Substitutions in an antibody Fv against a bacterial ABM domain-containing protein

The target was a bacterial ABM domain-containing protein: MCRKERAVVIIRIFQVTIHSEYREDFERDFRTISVDTVQNHKGLISCHIAGPTQWNPDDYIMVTYWEDEDSLAAFAGENWNQAVIPPEMERYPRYFSVAHYKNDESNQQLP

The starting antibody Fv, numbered sequentially along each chain, was: VH: EVKLLESGGGLVQPGGSQKLSCAASGFTLSDFWMSWVRQAPGKGLEWIGEISPSNGKTNYTPSLKDKFIISRDNAKNTLYLQMSKVRSEDTALYYCARFGFFTKGYWGQGTTLTVSS VL: DIVMTQAAFSNPVTLGTSASISCRSSKSLLDDRGVTFLYWYLQKPGQSPQLLIYQLSNRASGVPDRFSSSGSGTDFTLRISRVEAEDVGVYYCAQYYDIPITFGGGTKLEIK

Structure prediction before any mutation:
């Protein structure tokens, strides 16, 4: 009988495209409110945010690594394939999405 | 129990000034974008403008810019609408709102400004 | 500014039947990502407005599934199946595509 030895790390990528007139306010809140919303959750390994290049103006991501599905579900709900938008930040998105990936076991170090 | 309560309406003569207030409870007003919307008698809704959390940046409907000033007092958890050189066309019910863009949001009951000679 | 146009009155409907309310925008509300920035509000008699529909077709939390909305980039329809007495009020379309946020003139739902 194969026994599962350890939980699979889940990579969650949140992507948002913003209304450009709110960029300054969004960037402030993304660095604070959005990061703080996830930062205190048990099972979070890391949180990284990034902004656009010339190829994707107004696009931002938040990449989070979670120890297992259960820890992610505690943050995002039982149906964790959904975004978590802080009420303070509802003004900013034109579009958003979330995607989830299993960390490949060939990776030697998590970020 | 988020609540918004507008006040400061009443009768004002044309050319006059008025300041409307919106007392917020159940949340910290300076954490949210806040809006003013008005509704003239028998007419639809007109967005006046909004004020940003923390830095106080404002956006207005262009035709109302420089006539209306949105501000807030964080210590009193209160939003304001300062109106100058009012005209009969400014007679309306004035709402403050914390808009929801994915949720229902929160609106006050409104306060009525009447501009008559 | 984007102009939102609605008729002032719907065709009167019998309780329990369907109603449709139309809205047209002066500019497409559809963006490059396929999101349509069309919103519907209900203002019941003596009440402040409440959001029913966001981004064309999504119901706000707590809105019954008998409310639905569809449309193109410029032409939109709110449908109410099984109209109830509590649905009486004025329905506004609104756009959040550009600043300033603009509303239609409102359509009053009439029964009978």

All structures were computed, and the effects on binding were estimated from them without experimental testing.

The first round combined light-chain Asp31Glu, Phe37Gln and Tyr96Gln, and predicted binding was greatly reduced. Asp31 had formed a salt bridge with target Arg94, Phe37 had rested against target His19 and Arg94, and Tyr96 had grazed His19. The variant could not be placed reliably, and no single substitution could be blamed. The starting design remained the template, the best design so far.

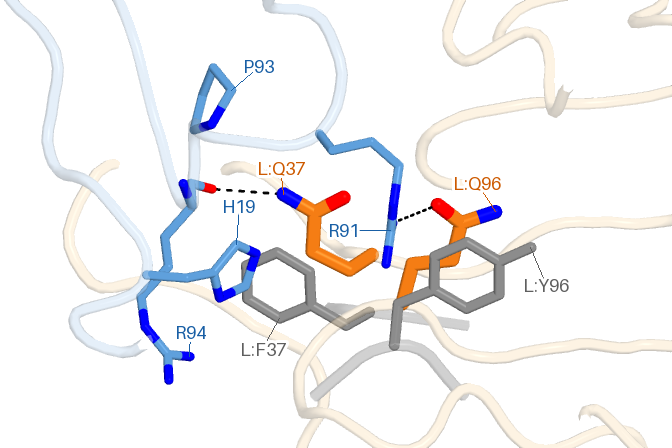
Light-chain Phe37Gln and Tyr96Gln, with old side chains gray, new ones orange, and target His19, Arg91, Pro93 and Arg94 blue. Dashes in these pictures mark polar contacts in a single prediction; a bond that most other predictions lack is treated as absent in the text.

Heavy-chain Phe101Leu and Thr103Asn, both in CDR-H3, were expected to reduce affinity sharply. Phe101 had lain against target Glu90 and Arg91, while its backbone and Thr103 had hydrogen-bonded to Glu90. No dependable binding mode emerged. Leucine may have covered these long side chains less well than a flat ring, although the asparagine could also have contributed.

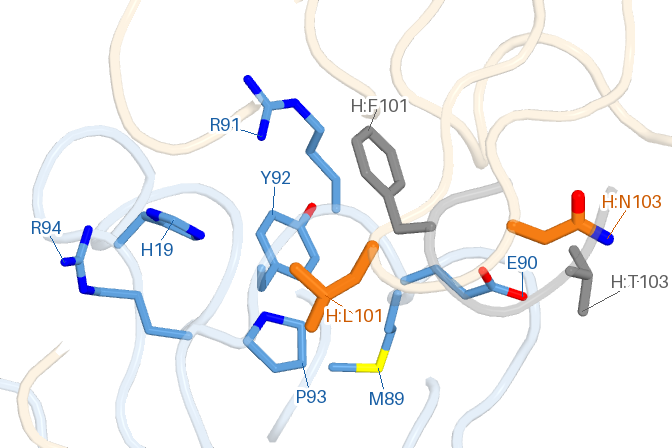
Heavy-chain Phe101Leu and Thr103Asn, overlaid on the template's pose, near target Glu90 and Arg91.

With heavy-chain Ser52Arg and Phe102Leu and light-chain Arg33Asn, predicted binding was much reduced. Ser52 had only brushed target Asp25, but Phe102 had nestled against target Glu90, Pro93 and Phe96, and Arg33 had engaged target Thr17, Asp59 and Tyr95. The variant's orientation was uncertain, though losing both an aromatic ring and the charge that paired with Asp59 was a plausible cause.

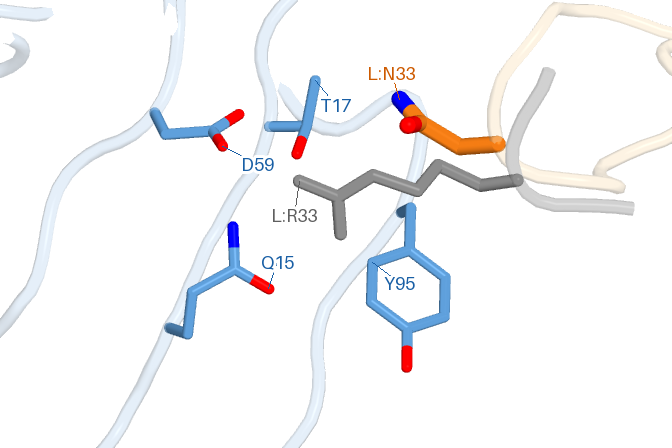
Light-chain Arg33Asn, overlaid on the template's pose, with target Gln15, Thr17, Asp59 and Tyr95.

The next round brought heavy-chain Ser52Tyr together with light-chain Arg33Gly and Phe37Pro, a set expected to hurt severely. Glycine could not replace the arginine's salt bridge to target Asp59, and proline removed the ring beside target His19 and Arg94. Both might also have altered the shape of CDR-L1, but the modeled complex was too uncertain to show this or the tyrosine's role.

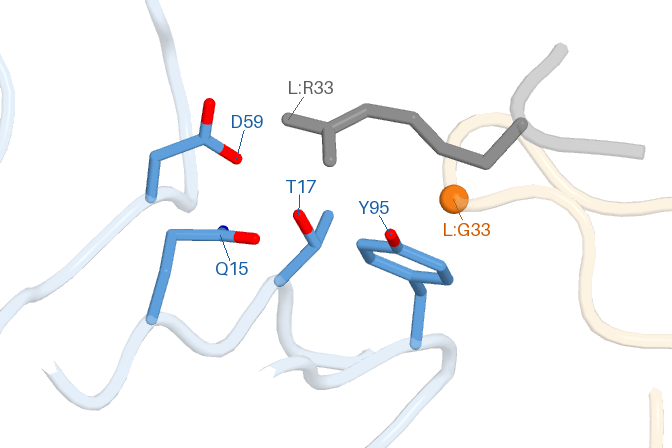
Light-chain Arg33Gly, superimposed on the template's pose, beside target Thr17, Asp59 and Tyr95.

Pairing heavy-chain Pro53Thr with Phe101Leu was expected to reduce affinity. Pro53 had made only marginal contact with target Asp29 and Tyr92, so its contribution may have been to constrain CDR-H2. The ring against target Glu90 and Arg91 was again removed, and no clear placement was found. The template stayed unchanged.

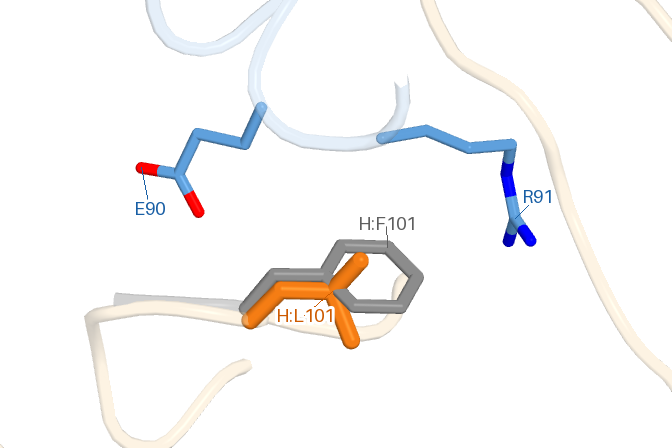
Heavy-chain Phe101Leu beside target Glu90 and Arg91.

Heavy-chain Ser54Arg, alone in CDR-H2, was expected to enhance affinity. The serine had hydrogen-bonded to target Arg28, whereas the arginine formed a salt bridge with Asp29 on the same target helix, apparently outweighing its closeness to the like charge of Arg28. Elsewhere, light-chain Asp32 gained a salt bridge with target Arg94, while heavy-chain Lys57 lost a hydrogen bond, and light-chain Ile99 its packing, with target Glu21. This variant became the template.

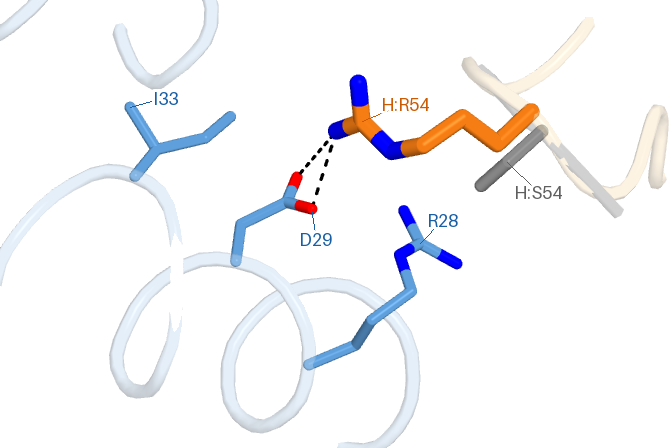
Heavy-chain Ser54Arg with target Arg28, Asp29 and Ile33.

Light-chain Tyr96Asp, in CDR-L3, greatly reduced predicted binding. The tyrosine had scarcely reached target His19, so its contacts did not explain the loss or the absence of a reliable binding mode. The ring may have supported neighboring loops, in a setting where a small, charged side chain fitted poorly.

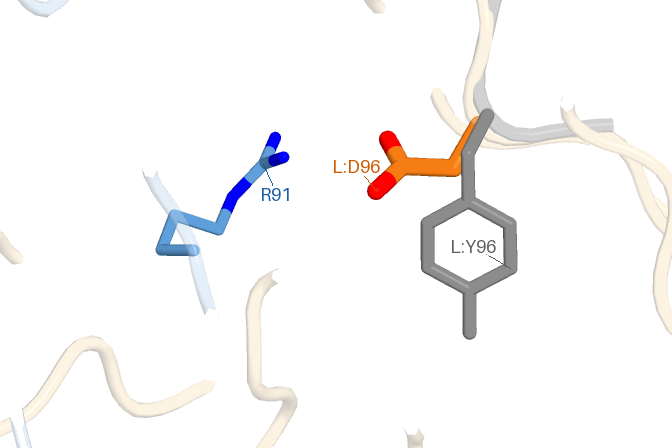
Light-chain Tyr96Asp, overlaid on the template's pose, near target Arg91.

Heavy-chain Phe32Tyr and Pro53Tyr with light-chain Tyr96Asp were expected to hurt badly. Phe32 had rested on target Pro87 and Glu88, and Pro53 had skirted target Arg28, Asp29 and Tyr92. New contacts could not be assigned with confidence. Because Tyr96Asp had been so costly alone, the round revealed little about either new tyrosine.

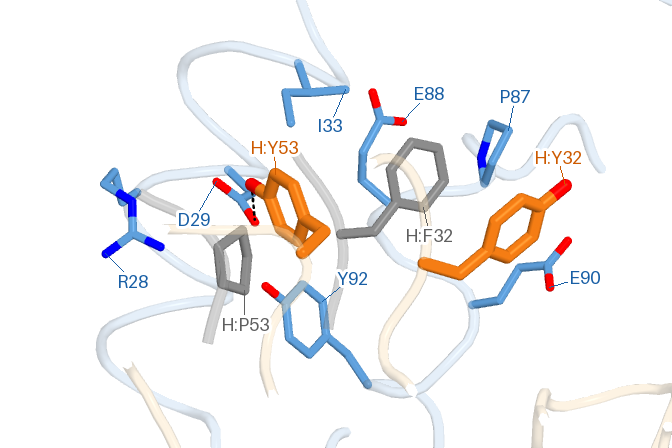
Heavy-chain Pro53Tyr and Phe32Tyr among target Arg28, Asp29, Pro87, Glu88 and Tyr92.

When heavy-chain Ser52Lys was combined with light-chain Asp32Asn and Ile99Leu, predicted binding was improved. Where the serine had grazed target Asp25, the longer lysine made a salt bridge with target Asp29 and a hydrogen bond to target Tyr92. Heavy-chain Thr103 also gained a backbone hydrogen bond to target Glu90. Light-chain Asn32 gave up the salt bridge to target Arg94, and Leu99 sat more loosely on target Tyr22. The contacts pointed toward the lysine, but this round could not separate the substitutions. All three entered the template.

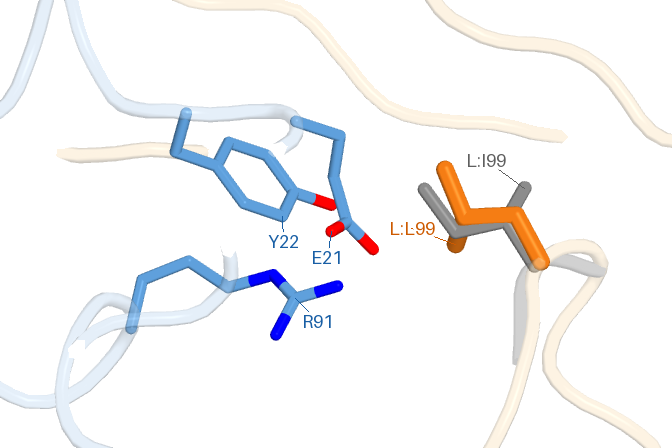
Light-chain Ile99Leu with target Glu21, Tyr22 and Arg91.

The reversion heavy-chain Lys52Ser was expected to reduce affinity greatly. The bonds to target Asp29 and Tyr92 disappeared, leaving a glancing contact with target Asp25, and heavy-chain Thr103 lost its packing and backbone hydrogen bond with target Glu90. This isolated the lysine as important, probably for its reach and positive charge, and it was retained. Arginine had appeared here only alongside other substitutions, so its own suitability remained unknown.

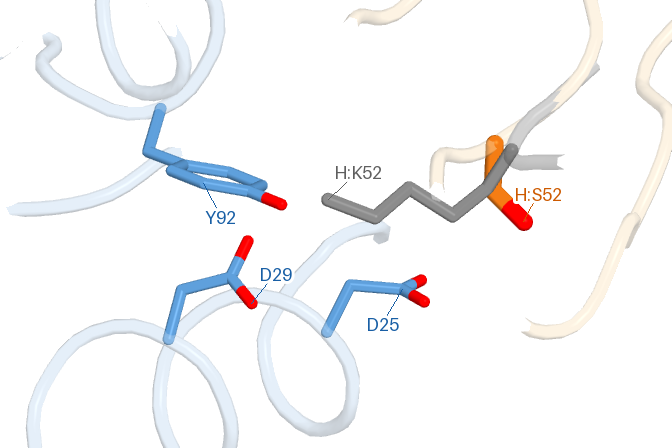
Heavy-chain Lys52Ser with target Asp25, Asp29 and Tyr92.

Heavy-chain Asp31Lys and Gly100Tyr plus light-chain Leu99Gln left predicted binding far lower. Asp31 had sat against the like-charged target Glu88, so lysine seemed chemically suitable. However, a bulky ring replacing Gly100, at the edge of target Glu90, could have distorted CDR-H3, and glutamine put a polar group near target Tyr22. With no trustworthy placement, the charge reversal could not be judged separately.

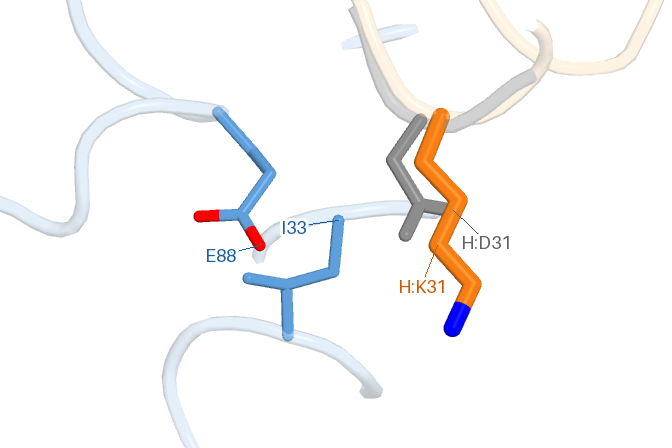
Heavy-chain Asp31Lys, superimposed on the template's pose, near target Ile33 and Glu88.

A round of heavy-chain Asn59Val and Phe101Leu with light-chain Phe37Met was expected to hurt greatly. Asn59 had only brushed target Tyr22, whereas Phe101 had covered target Glu90 and Arg91, and Phe37 target His19 and Arg94. The complex was poorly defined. Every variant containing Phe101Leu had fallen behind its template, which cast suspicion on that substitution without isolating it.

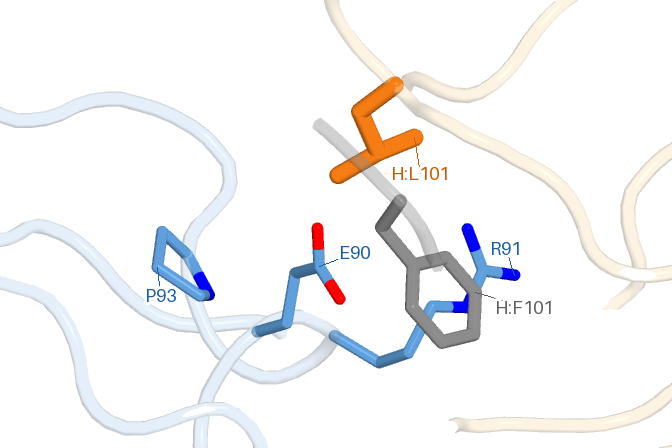
Heavy-chain Phe101Leu near target Glu90, Arg91 and Pro93.

Heavy-chain Lys57Arg and light-chain Phe37Leu were together expected to help. Arg57 kept the salt bridge to target Asp25 and now also packed against that residue, while the lysine's hydrogen bond to the backbone of target Glu21 was gone. Leu37 preserved the packing on target His19 and Arg94, suggesting that an aromatic ring was unnecessary there. Heavy-chain Arg54 lost its salt bridge to target Asp29. The broader guanidinium group may have suited Asp25, but neither substitution could be credited alone. Both passed into the template.

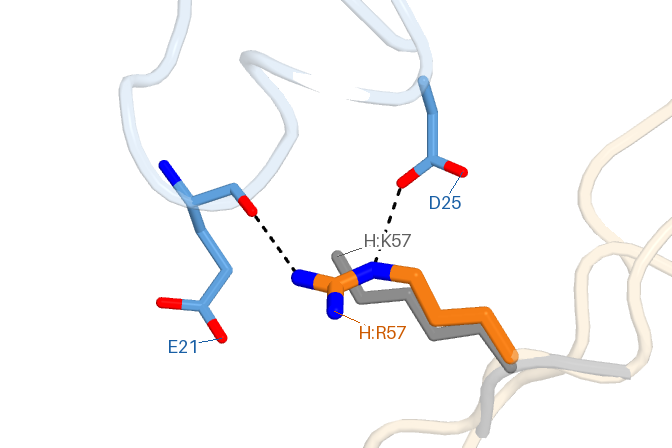
Heavy-chain Lys57Arg beside target Glu21 and Asp25.

With heavy-chain Phe32Tyr and Trp33Phe in CDR-H1, predicted binding was sharply reduced. Tyr32 still rested on target Pro87 and Glu88. Phe33 stayed against target Tyr22, Arg91 and Tyr92, but lacked the tryptophan's hydrogen bond to Tyr92 and its packing on target Asp25. Heavy-chain Thr103 also lost its packing on target Glu90. Salt bridges gained from heavy-chain Lys52 to target Asp25 and from heavy-chain Arg54 to target Asp29 did not compensate. Loss of the large, hydrogen-bonding indole seemed the likelier cause, although Tyr32 could not be cleared.

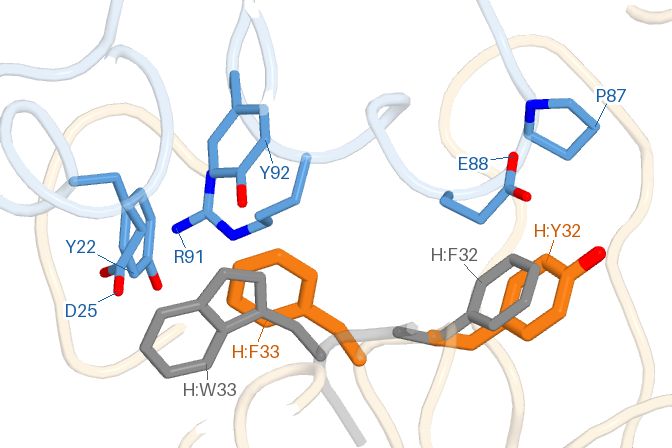
Heavy-chain Trp33Phe and Phe32Tyr among target Tyr22, Asp25, Pro87, Glu88, Arg91 and Tyr92.

Heavy-chain Phe101Arg was expected to reduce affinity steeply. Arginine might have paired with target Glu90, but the ring it replaced had also lain against target Arg91, where another positive charge could be repelled. No convincing arrangement was found. Together with the leucine variants, this suggested a preference for a neutral aromatic side chain.

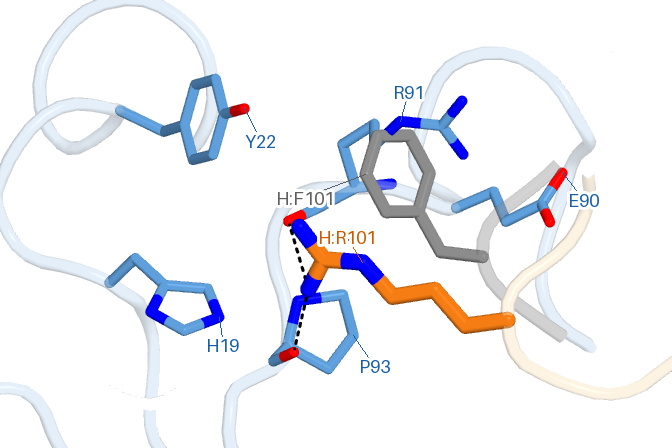
Heavy-chain Phe101Arg with target His19, Tyr22, Glu90, Arg91 and Pro93.

On its own, heavy-chain Glu50Met was expected to hurt severely. The glutamate had formed a salt bridge with target Arg91 and had both packed against and hydrogen-bonded to target Tyr22. The variant's position was unresolved, but methionine offered similar length without a carboxylate, implying that the polar bonds mattered more than filling the space.

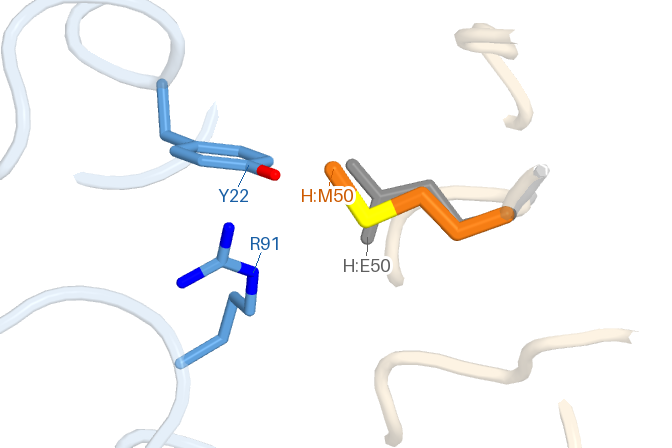
Heavy-chain Glu50Met, overlaid on the template's pose, beside target Tyr22 and Arg91.

Light-chain Tyr96Asp was tried on the current template, and predicted binding was again greatly reduced. The faint contact with target His19 still offered no explanation, and the complex remained ill defined. The repetition was consistent with a structural role for the tyrosine within the antibody.

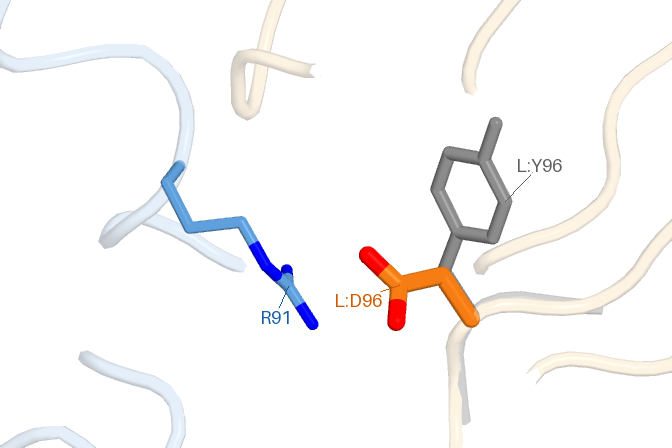
Light-chain Tyr96Asp, superimposed on the template's pose, with target Arg91.

The best design overall carried heavy-chain Ser52Lys, Ser54Arg and Lys57Arg and light-chain Asp32Asn, Phe37Leu and Ile99Leu. Its interface was modeled with confidence, and its predicted binding was greatly improved over the start. Its sequence was: VH: EVKLLESGGGLVQPGGSQKLSCAASGFTLSDFWMSWVRQAPGKGLEWIGEIKPRNGRTNYTPSLKDKFIISRDNAKNTLYLQMSKVRSEDTALYYCARFGFFTKGYWGQGTTLTVSS VL: DIVMTQAAFSNPVTLGTSASISCRSSKSLLDNRGVTLLYWYLQKPGQSPQLLIYQLSNRASGVPDRFSSSGSGTDFTLRISRVEAEDVGVYYCAQYYDLPITFGGGTKLEIK

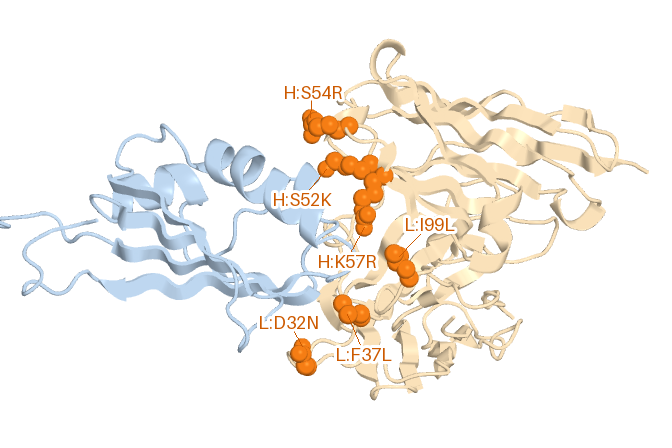
The whole final complex, with the target pale blue, the binder pale orange and side chains differing from the start as orange spheres.

The predictions favored long, positively charged CDR-H2 side chains facing the target helix bearing Asp25 and Asp29. Heavy-chain Lys52 had the clearest support, Arg54 was expected to help when introduced although its salt bridge did not persist, and Arg57 arrived in a favorable pair. Beside them, the models favored a carboxylate at heavy-chain position 50 for target Tyr22 and Arg91 and, less directly, tryptophan at heavy-chain position 33 for target Tyr92. Target Glu90 was held by heavy-chain Phe101, Phe102 and Thr103, with the strongest case for an aromatic ring at position 101.

On the light-chain side, the favored design kept Asp31 paired with target Arg94, Arg33 paired with target Asp59, and a hydrophobic residue at position 37 against target His19 and Arg94. The predictions argued against removing the charge of heavy-chain Glu50, adding a positive charge at heavy-chain position 101, shrinking the heavy-chain aromatics at the interface, or replacing light-chain Tyr96 with aspartate, however little that tyrosine touched the target.